Substitutions in a nanobody against an IrrE N-terminal-like domain

The starting design is a nanobody (VHH) that lays its CDR3 loop along a strand of its target, an IrrE N-terminal-like domain-containing protein from Microbacteriaceae. All structures here are predicted, and the binding outcomes are computed from them rather than measured.

Target: MTKPGGYNPFEHAERLGIQIVYRRLTTSNGLWVPDLHAIFLQPRMRAVHERSVLAHELGHACLGHRHSTPKLERQADHFAARHLIDPQHLDYVRRTSSDPNVWANEVGVTLNLLEVFLKSA

Starting design: DVQLVESGGGLVQPGGSLRLSCVASGFTFRSYNMGWVRQAPGKGLEWVSDILPNGFTFYADSVKGRFAISRDNAKNTLYLQMNRLKPEDTAVYYCARGVSEGFHIGYAGQGTQVTVSS

The predicted pose of the binder on its target:
Amino acid sequence: MTKPGGYNPFEHAERLGIQIVYRRLTTSNGLWVPDLHAIFLQPRMRAVHERSVLAHELGHACLGHRHSTPKLERQADHFAARHLIDPQHLDYVRRTSSDPNVWANEVGVTLNLLEVFLKSA
Amino acid sequence: DVQLVESGGGLVQPGGSLRLSCVASGFTFRSYNMGWVRQAPGKGLEWVSDILPNGFTFYADSVKGRFAISRDNAKNTLYLQMNRLKPEDTAVYYCARGVSEGFHIGYAGQGTQVTVSS
């Protein structure tokens, strides 16, 4: 299912049998719910934000997390950044702009995940 | 430890009523969005209803006007009053909690079976 040029977290969830349920959440935009084998998402997010949030929750699922700690949240962020960001595409965008907000928008992730990616490079 | 324990399911005829309960422990109940999701036989999970800490409620179109979500913060208990039940409401009903800021692991109970049949 993975093609050159992109990772699709919705297709990844489908391959894992993980159901996506939209419902209002308190402060979080996404939750991995291991007891239900499901990810809950805040409805009506912008596409870039939704994609980034879903990949983060898939990180929790794929890494088998059943608790949340700062370490486990960082692991899920690293998972999302690794899957969502094409390094060659980012290199191209960085040659045409010096604004990290433009970079994040062009590669299709939140600024936070872009920063996670850059710190691990 | 966060625990959510659902109860109140059962067998009921079409047009009947049931009241589900979810007793919560291990967290400050009044501070969280709480909700119900359900899973019908052979189907995926479906969102049913949410209630916010400030008391605002939201419902799926399929249950509006028939179901009423409520909470009793003194008893750490979430409720779902289900009226005018239809065979399509047959499902396992799960109580679900939101999370505090910065954490992404959600919790649900074991579920309670509701069967609507003649």
């Amino acid at each position: 299912m993975t093609k050159p040029g992109g990772y699709n977290p919705f297709e990844h969830a489908e391959r894992l049998g993980i159901q996506i349920v939209y419902r209002r959440l308190t402060t979080s935009n996404g939750l991995w719910v291991p007891d239900l084998h499901a990810i809950f998402l805040q409805p009506r997010m912008r596409a870039v934000h939704e994609r980034s949030v879903l990949a983060h929750e898939l990180g929790h699922a794929c890494l088998g997390h059943r608790h949340s700690t700062p370490k486990l949240e960082r692991q899920a962020d690293h998972f999302a950044a690794r899957h969502l960001i094409d390094p060659q595409h980012l290199d191209y965008v960085r040659r045409t702009s010096s604004d990290p907000n433009v970079w994040a928008n062009e590669v299709g992730v939140t600024l936070n995940l872009l920063e996670v990616f850059l710190k691990s490079a | 430890d966060v625990q959510l324990v659902e109860s109140g399911g059962g067998l009921v005829q079409p047009g009947g009523s049931l009241r589900l309960s979810c007793v919560a422990s291990g967290f400050t109940f009044r501070s969280y969005n709480m909700g119900w999701v359900r899973q019908a036989p052979g189907k995926g999970l479906e969102w049913v209803s949410d209630i916010l800490p400030n008391g605002f409620t939201f419902y799926a179109d399929s249950v509006k006007g028939r179901f009423a979500i409520s909470r009793d913060n003194a008893k750490n208990t979430l409720y779902l009053q289900m009226n005018r039940l239809k065979p399509e409401d047959t499902a396992v009903y799960y109580c679900a909690r939101g999370v505090s800021e910065g954490f992404h692991i959600g919790y649900a109970g074991q579920g309670t079976q509701v069967t609507v049949s003649s």

Numbering is sequential along each chain and follows no antibody scheme. Binder H104 and G106 pair their backbones with target W32, while binder L45, Y94 and A108 gather around target L36. Binder N33, W47, D50 and F58 face the target loop carrying R23, R24 and T26. Each mutant is built on and compared with the current lead, initially this design.

The first mutant is H to Y at position 104. Besides its backbone pairing, this histidine hydrogen-bonds to target G30, E57 and E73 and rests against H56. The variant's predicted binding falls far below the current lead's. No reliable pose emerges, but tyrosine is probably too large for this polar site and cannot reproduce the imidazole's hydrogen bonds.

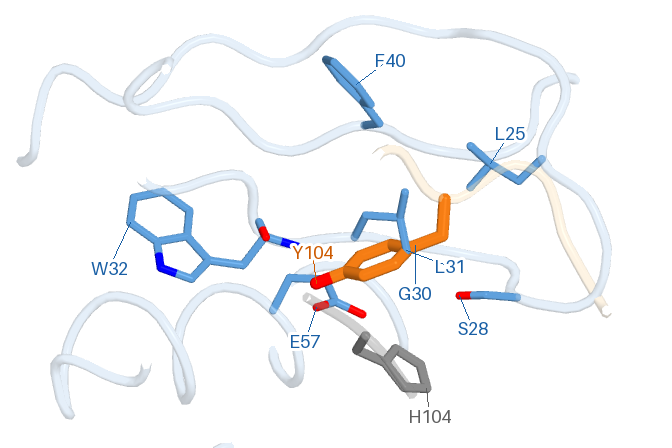
H to Y at position 104 on the starting pose, with the old side chain gray, the new one orange and target residues, including G30, W32 and E57, blue. These views use one predicted model apiece and draw its polar contacts as dashes; the description keeps to bonds found in a majority of the models.

Next is E to S at position 101, where the glutamate touches target T27 and hydrogen-bonds to it through its own backbone. For binding, the substitution is predicted to be strongly detrimental. The mutant cannot be placed with confidence. Serine could make the same backbone bond, so the contacts do not explain the drop.

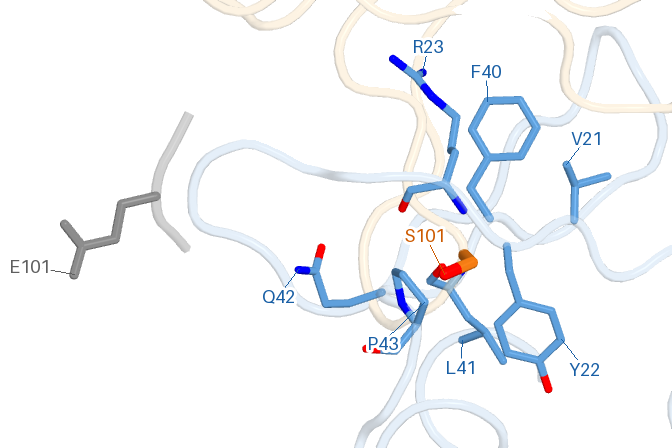
E to S at position 101, laid onto the starting pose, with target residues including V21, R23 and F40.

With H to F at position 104, a nonpolar ring replaces the one bonded to target E57 and the G30 backbone. This is expected to make binding much weaker. The modelled complex is uncertain, but phenylalanine's ring can form neither hydrogen bond, which suggests that aromatic character alone is not enough here.

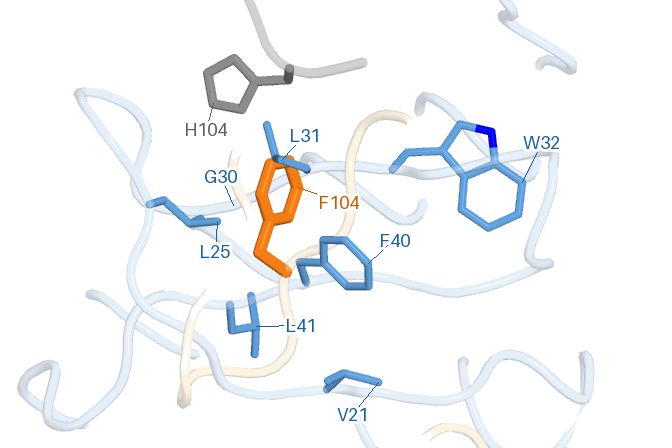
H to F at position 104, laid onto the starting pose, with target residues including G30, L31 and W32.

F to G at position 58 removes a ring that lies against target R24. In the prediction, this variant underperforms the current lead by a wide margin and has no dependable pose. Glycine offers the arginine no side chain to engage, and its flexibility may also loosen the binder's own strand.

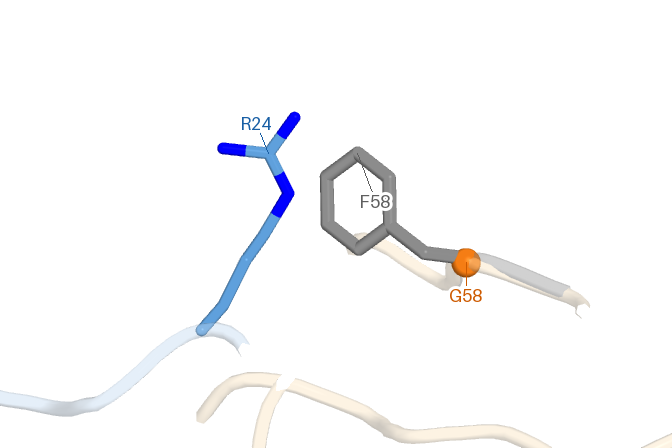
F to G at position 58 on the starting pose, beside target R24.

N to F at position 33 replaces an amide that hydrogen-bonds to target T26. The computed effect on binding is highly detrimental. The new contacts cannot be read reliably, though a bulky ring probably crowds the target loop as well as giving up the bond.

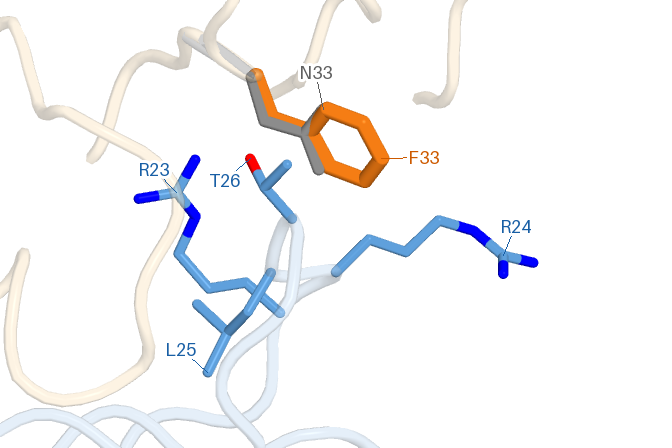
N to F at position 33 on the starting pose, with target R23, R24, L25 and T26.

G to A at position 98 adds a methyl group to a residue with no consistent target contact. Binding is expected to be weaker, and the mutant's placement is uncertain. No lost contact accounts for this; perhaps the base of CDR3 needs glycine's small size or backbone freedom.

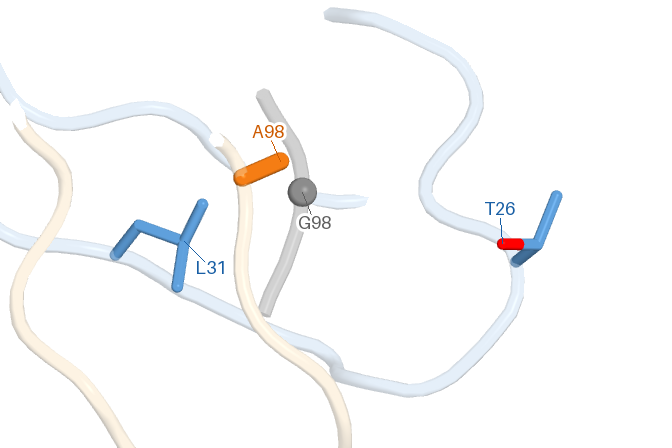
G to A at position 98, with target T26 and L31.

D to N at position 50 alters the binder's salt-bridge partner for target R23. Modelled binding trails the current lead badly, and no convincing pose appears. Since asparagine keeps roughly the shape of aspartate, losing the negative charge beside the arginine is the likely cause.

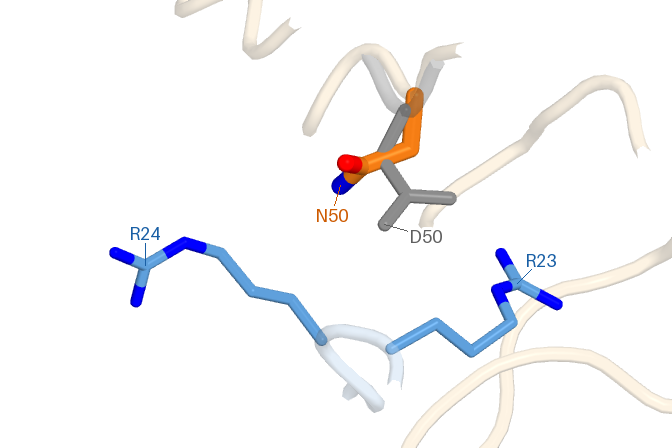
D to N at position 50 on the starting pose, near target R23 and R24.

S to Y at position 31 enlarges a CDR1 residue that has no regular contact with the target. The substitution is predicted to be very detrimental to binding. There is no trustworthy pose, and the contacts offer no explanation, although tyrosine might disturb the binder's neighbouring loops.

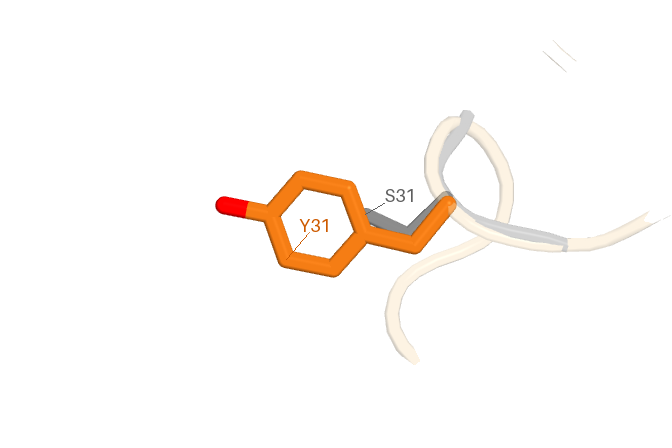
S to Y at position 31 on the starting pose, with no target residue close enough to draw.

F to D at position 58 trades the ring against target R24 for a carboxylate. This is expected to tighten binding, and the mutant becomes the current lead. The aspartate forms salt bridges with target R23 and R24, so charge complementarity plausibly helps. Elsewhere, binder V37 meets target F40 and the binder's A108 backbone bonds to target D35, while binder E101 loses its hold on target T27.

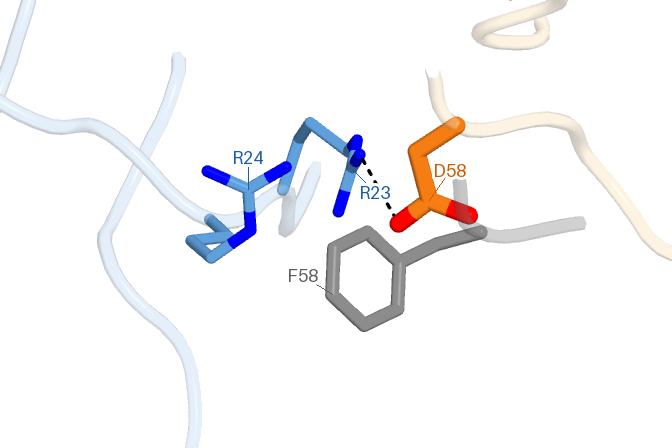
F to D at position 58, with target R23 and R24.

The next mutant is F to Q at position 103, whose ring now lies across target S68, T69, P70 and E73. Its predicted binding outperforms the current lead's, so the substitution is carried forward. Glutamine keeps only the S68 contact. A flexible amide may suit this mostly polar surface better than a hydrophobic ring does, even though it touches less of it. The backbone bond from binder I105 to target S68 also disappears.

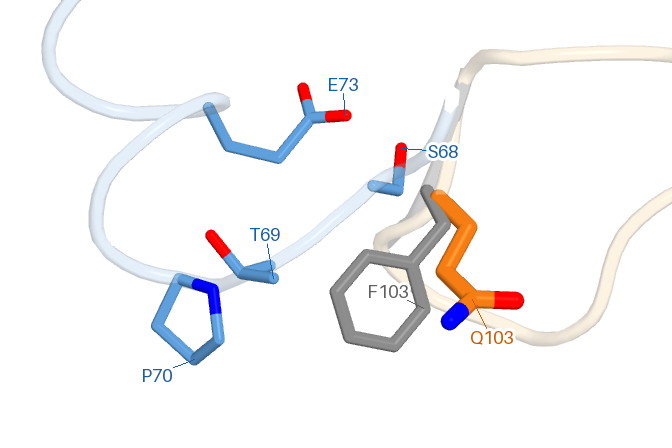
F to Q at position 103, with target S68, T69, P70 and E73.

D to W at position 58 replaces an aspartate that, in the current lead, only grazes target R24. For predicted binding this is neutral, and aspartate stays. Tryptophan lies against R24, while binder V37 loses its contact with target F40. Arginine can pair with either a carboxylate or an electron-rich ring, which may be why such different residues serve about equally.

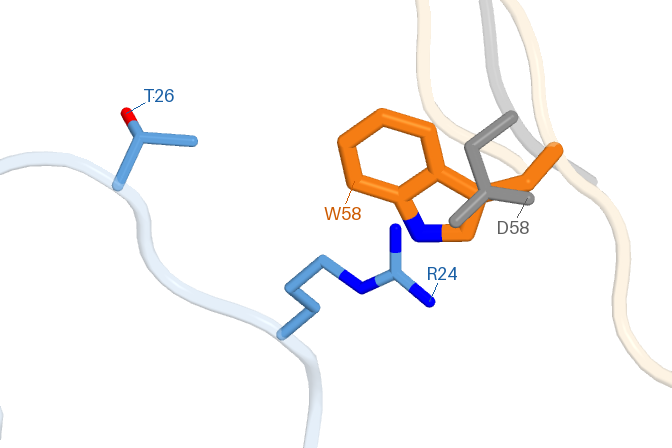
D to W at position 58, with target R24 and T26.

I to V at position 105 trims a side chain nestled among target W32, P34, H60 and the loop from H65 to S68. Binding is expected to be tighter, and this mutant takes over as the current lead. Valine no longer reaches H65, but it retains most of the packing and its backbone hydrogen-bonds to S68. The smaller residue may let the main chain settle closer.

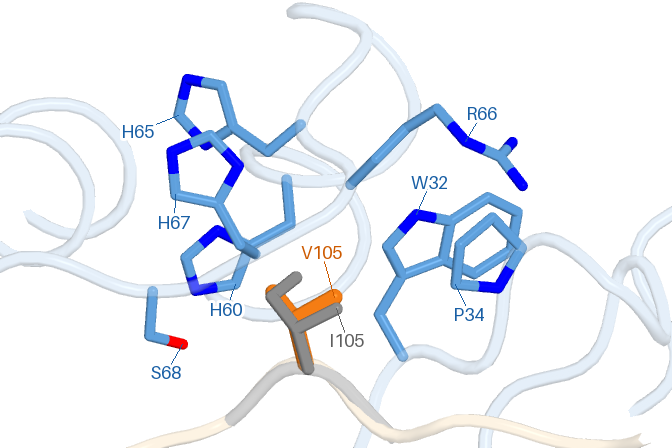
I to V at position 105, among target W32, P34, H60 and H65 to S68.

V to I at position 99 lengthens a residue that touches target L31 and bonds through its backbone to T27. This variant's computed binding underperforms the current lead's. Isoleucine keeps both interactions, so the contacts leave the loss unexplained; space for the extra carbon may simply be limited.

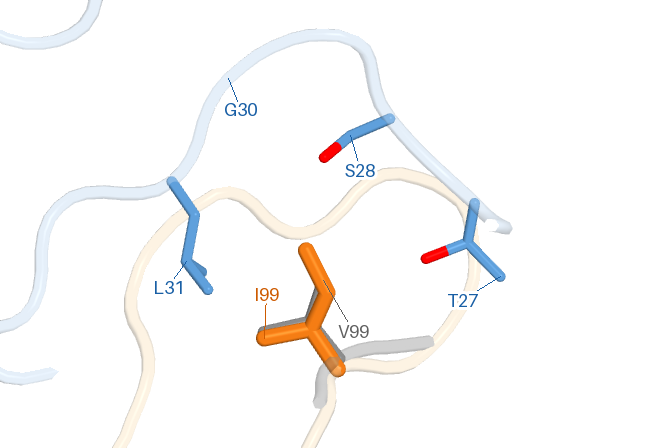
V to I at position 99, with target T27, S28, G30 and L31.

E to R at position 101 reverses the charge of a residue that now just brushes target T27. The predicted effect on binding is neutral, and glutamate is retained. Arginine makes the same marginal contact. Charge seems unimportant here in this lead, and serine's earlier result could reflect its shorter side chain or the different background.

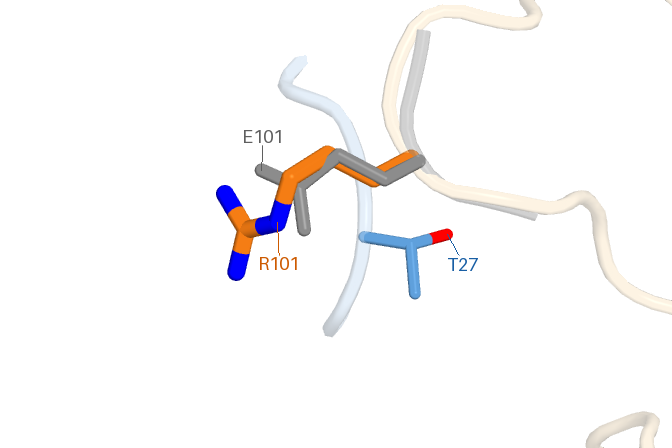
E to R at position 101, beside target T27.

H to E at position 104 puts an acid where the histidine contacts target G30, W32, H56, E57, S68 and E73. Binding is expected to be far weaker. Glutamate keeps the backbone pairing with W32 but loses the other hydrogen bonds and sits close to E73, where like charges probably repel. Binder V99 and V105 also lose their backbone bonds to the target, and a new bond from binder Y107 to the target's R66 backbone apparently cannot compensate.

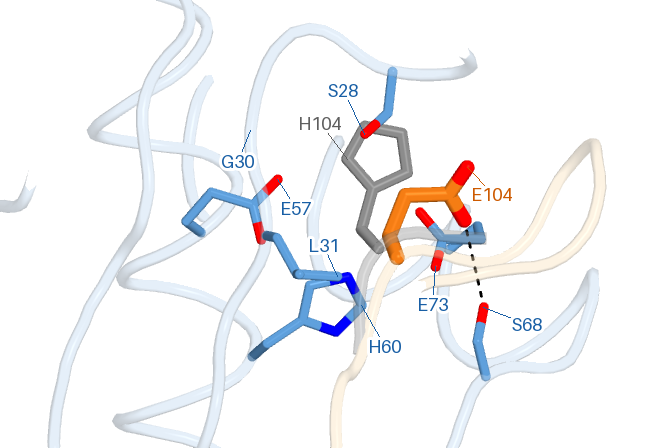
H to E at position 104, with target residues including G30, E57, S68 and E73.

D to E at position 50 extends an acid that now scarcely reaches target R23 and R24. Modelled binding parallels that of the current lead, which keeps its aspartate. Glutamate forms a salt bridge with R23 for no clear gain. Taken with the asparagine mutant, this suggests that the charge matters more than its exact reach.

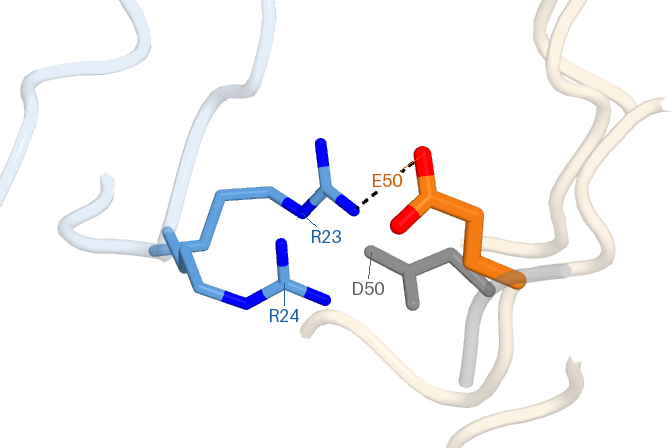
D to E at position 50, with target R23 and R24.

G to I at position 106 adds a branched side chain where the binder's backbone pairs with that of target W32. This is computed to be severely detrimental to binding, and the complex has no well-defined arrangement. Isoleucine probably prevents the two backbones from coming close enough to pair.

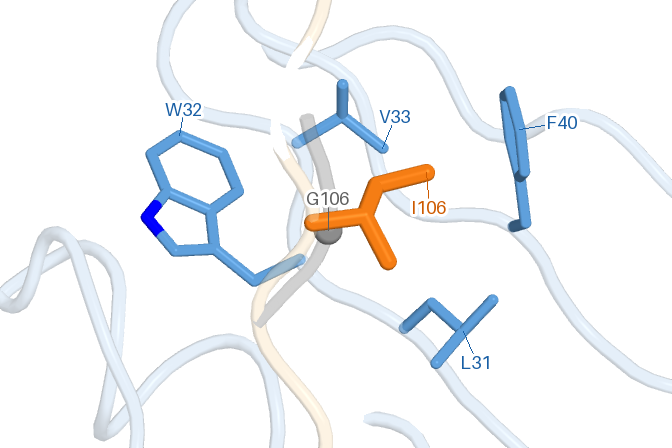
G to I at position 106, with target L31, W32, V33 and F40.

S to G at position 100 removes a side chain from a residue in only glancing contact with target T27. Binding is expected to be about the same, so serine stays. Glycine touches T27 just as lightly, suggesting that the hydroxyl contributes little.

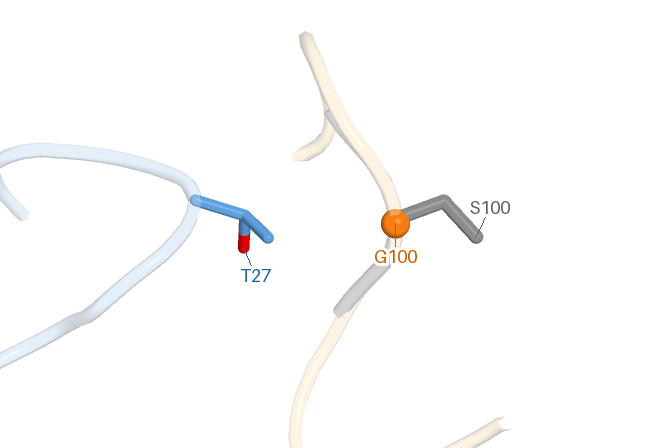
S to G at position 100, beside target T27.

The best design overall combines F to D at position 58, F to Q at position 103 and I to V at position 105. Its predicted binding is far better than the starting design's, and its interface is modelled with confidence.

Final design: DVQLVESGGGLVQPGGSLRLSCVASGFTFRSYNMGWVRQAPGKGLEWVSDILPNGFTDYADSVKGRFAISRDNAKNTLYLQMNRLKPEDTAVYYCARGVSEGQHVGYAGQGTQVTVSS

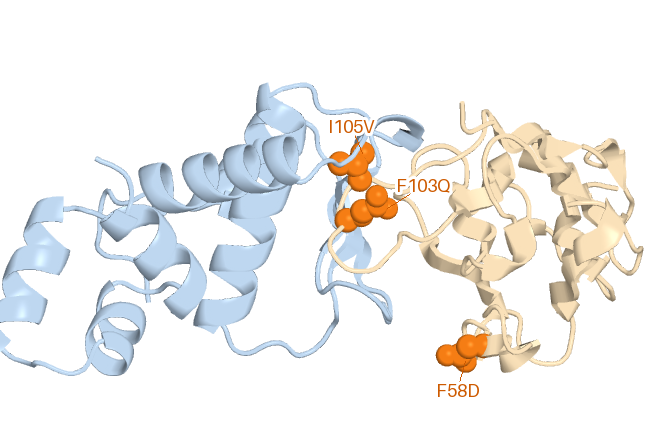
The whole final complex, with the target pale blue, the binder pale orange and the side chains that differ from the start as orange spheres.

Against this target, the predictions favor a binder whose CDR3 runs closely along target W32. Binder position 104 prefers histidine, which bonds to target E57 and the G30 backbone; tyrosine, phenylalanine and glutamate all fare much worse. Around it, the favored residues are glycine at 98 and 106, valine over isoleucine at 99 and 105, and glutamine over phenylalanine at 103.

Opposite target R23, R24 and T26, the predictions favor an acid at binder position 50, aspartate or tryptophan at 58, and a hydrogen-bonding asparagine at 33. In the later lead, binder positions 100 and 101 tolerate glycine and arginine respectively, though serine at 101 is costly in the starting design. The main things to avoid are added bulk at binder positions 31, 33, 98 and 106, neutralizing 50, stripping the side chain from 58, and placing negative charge beside target E57 and E73.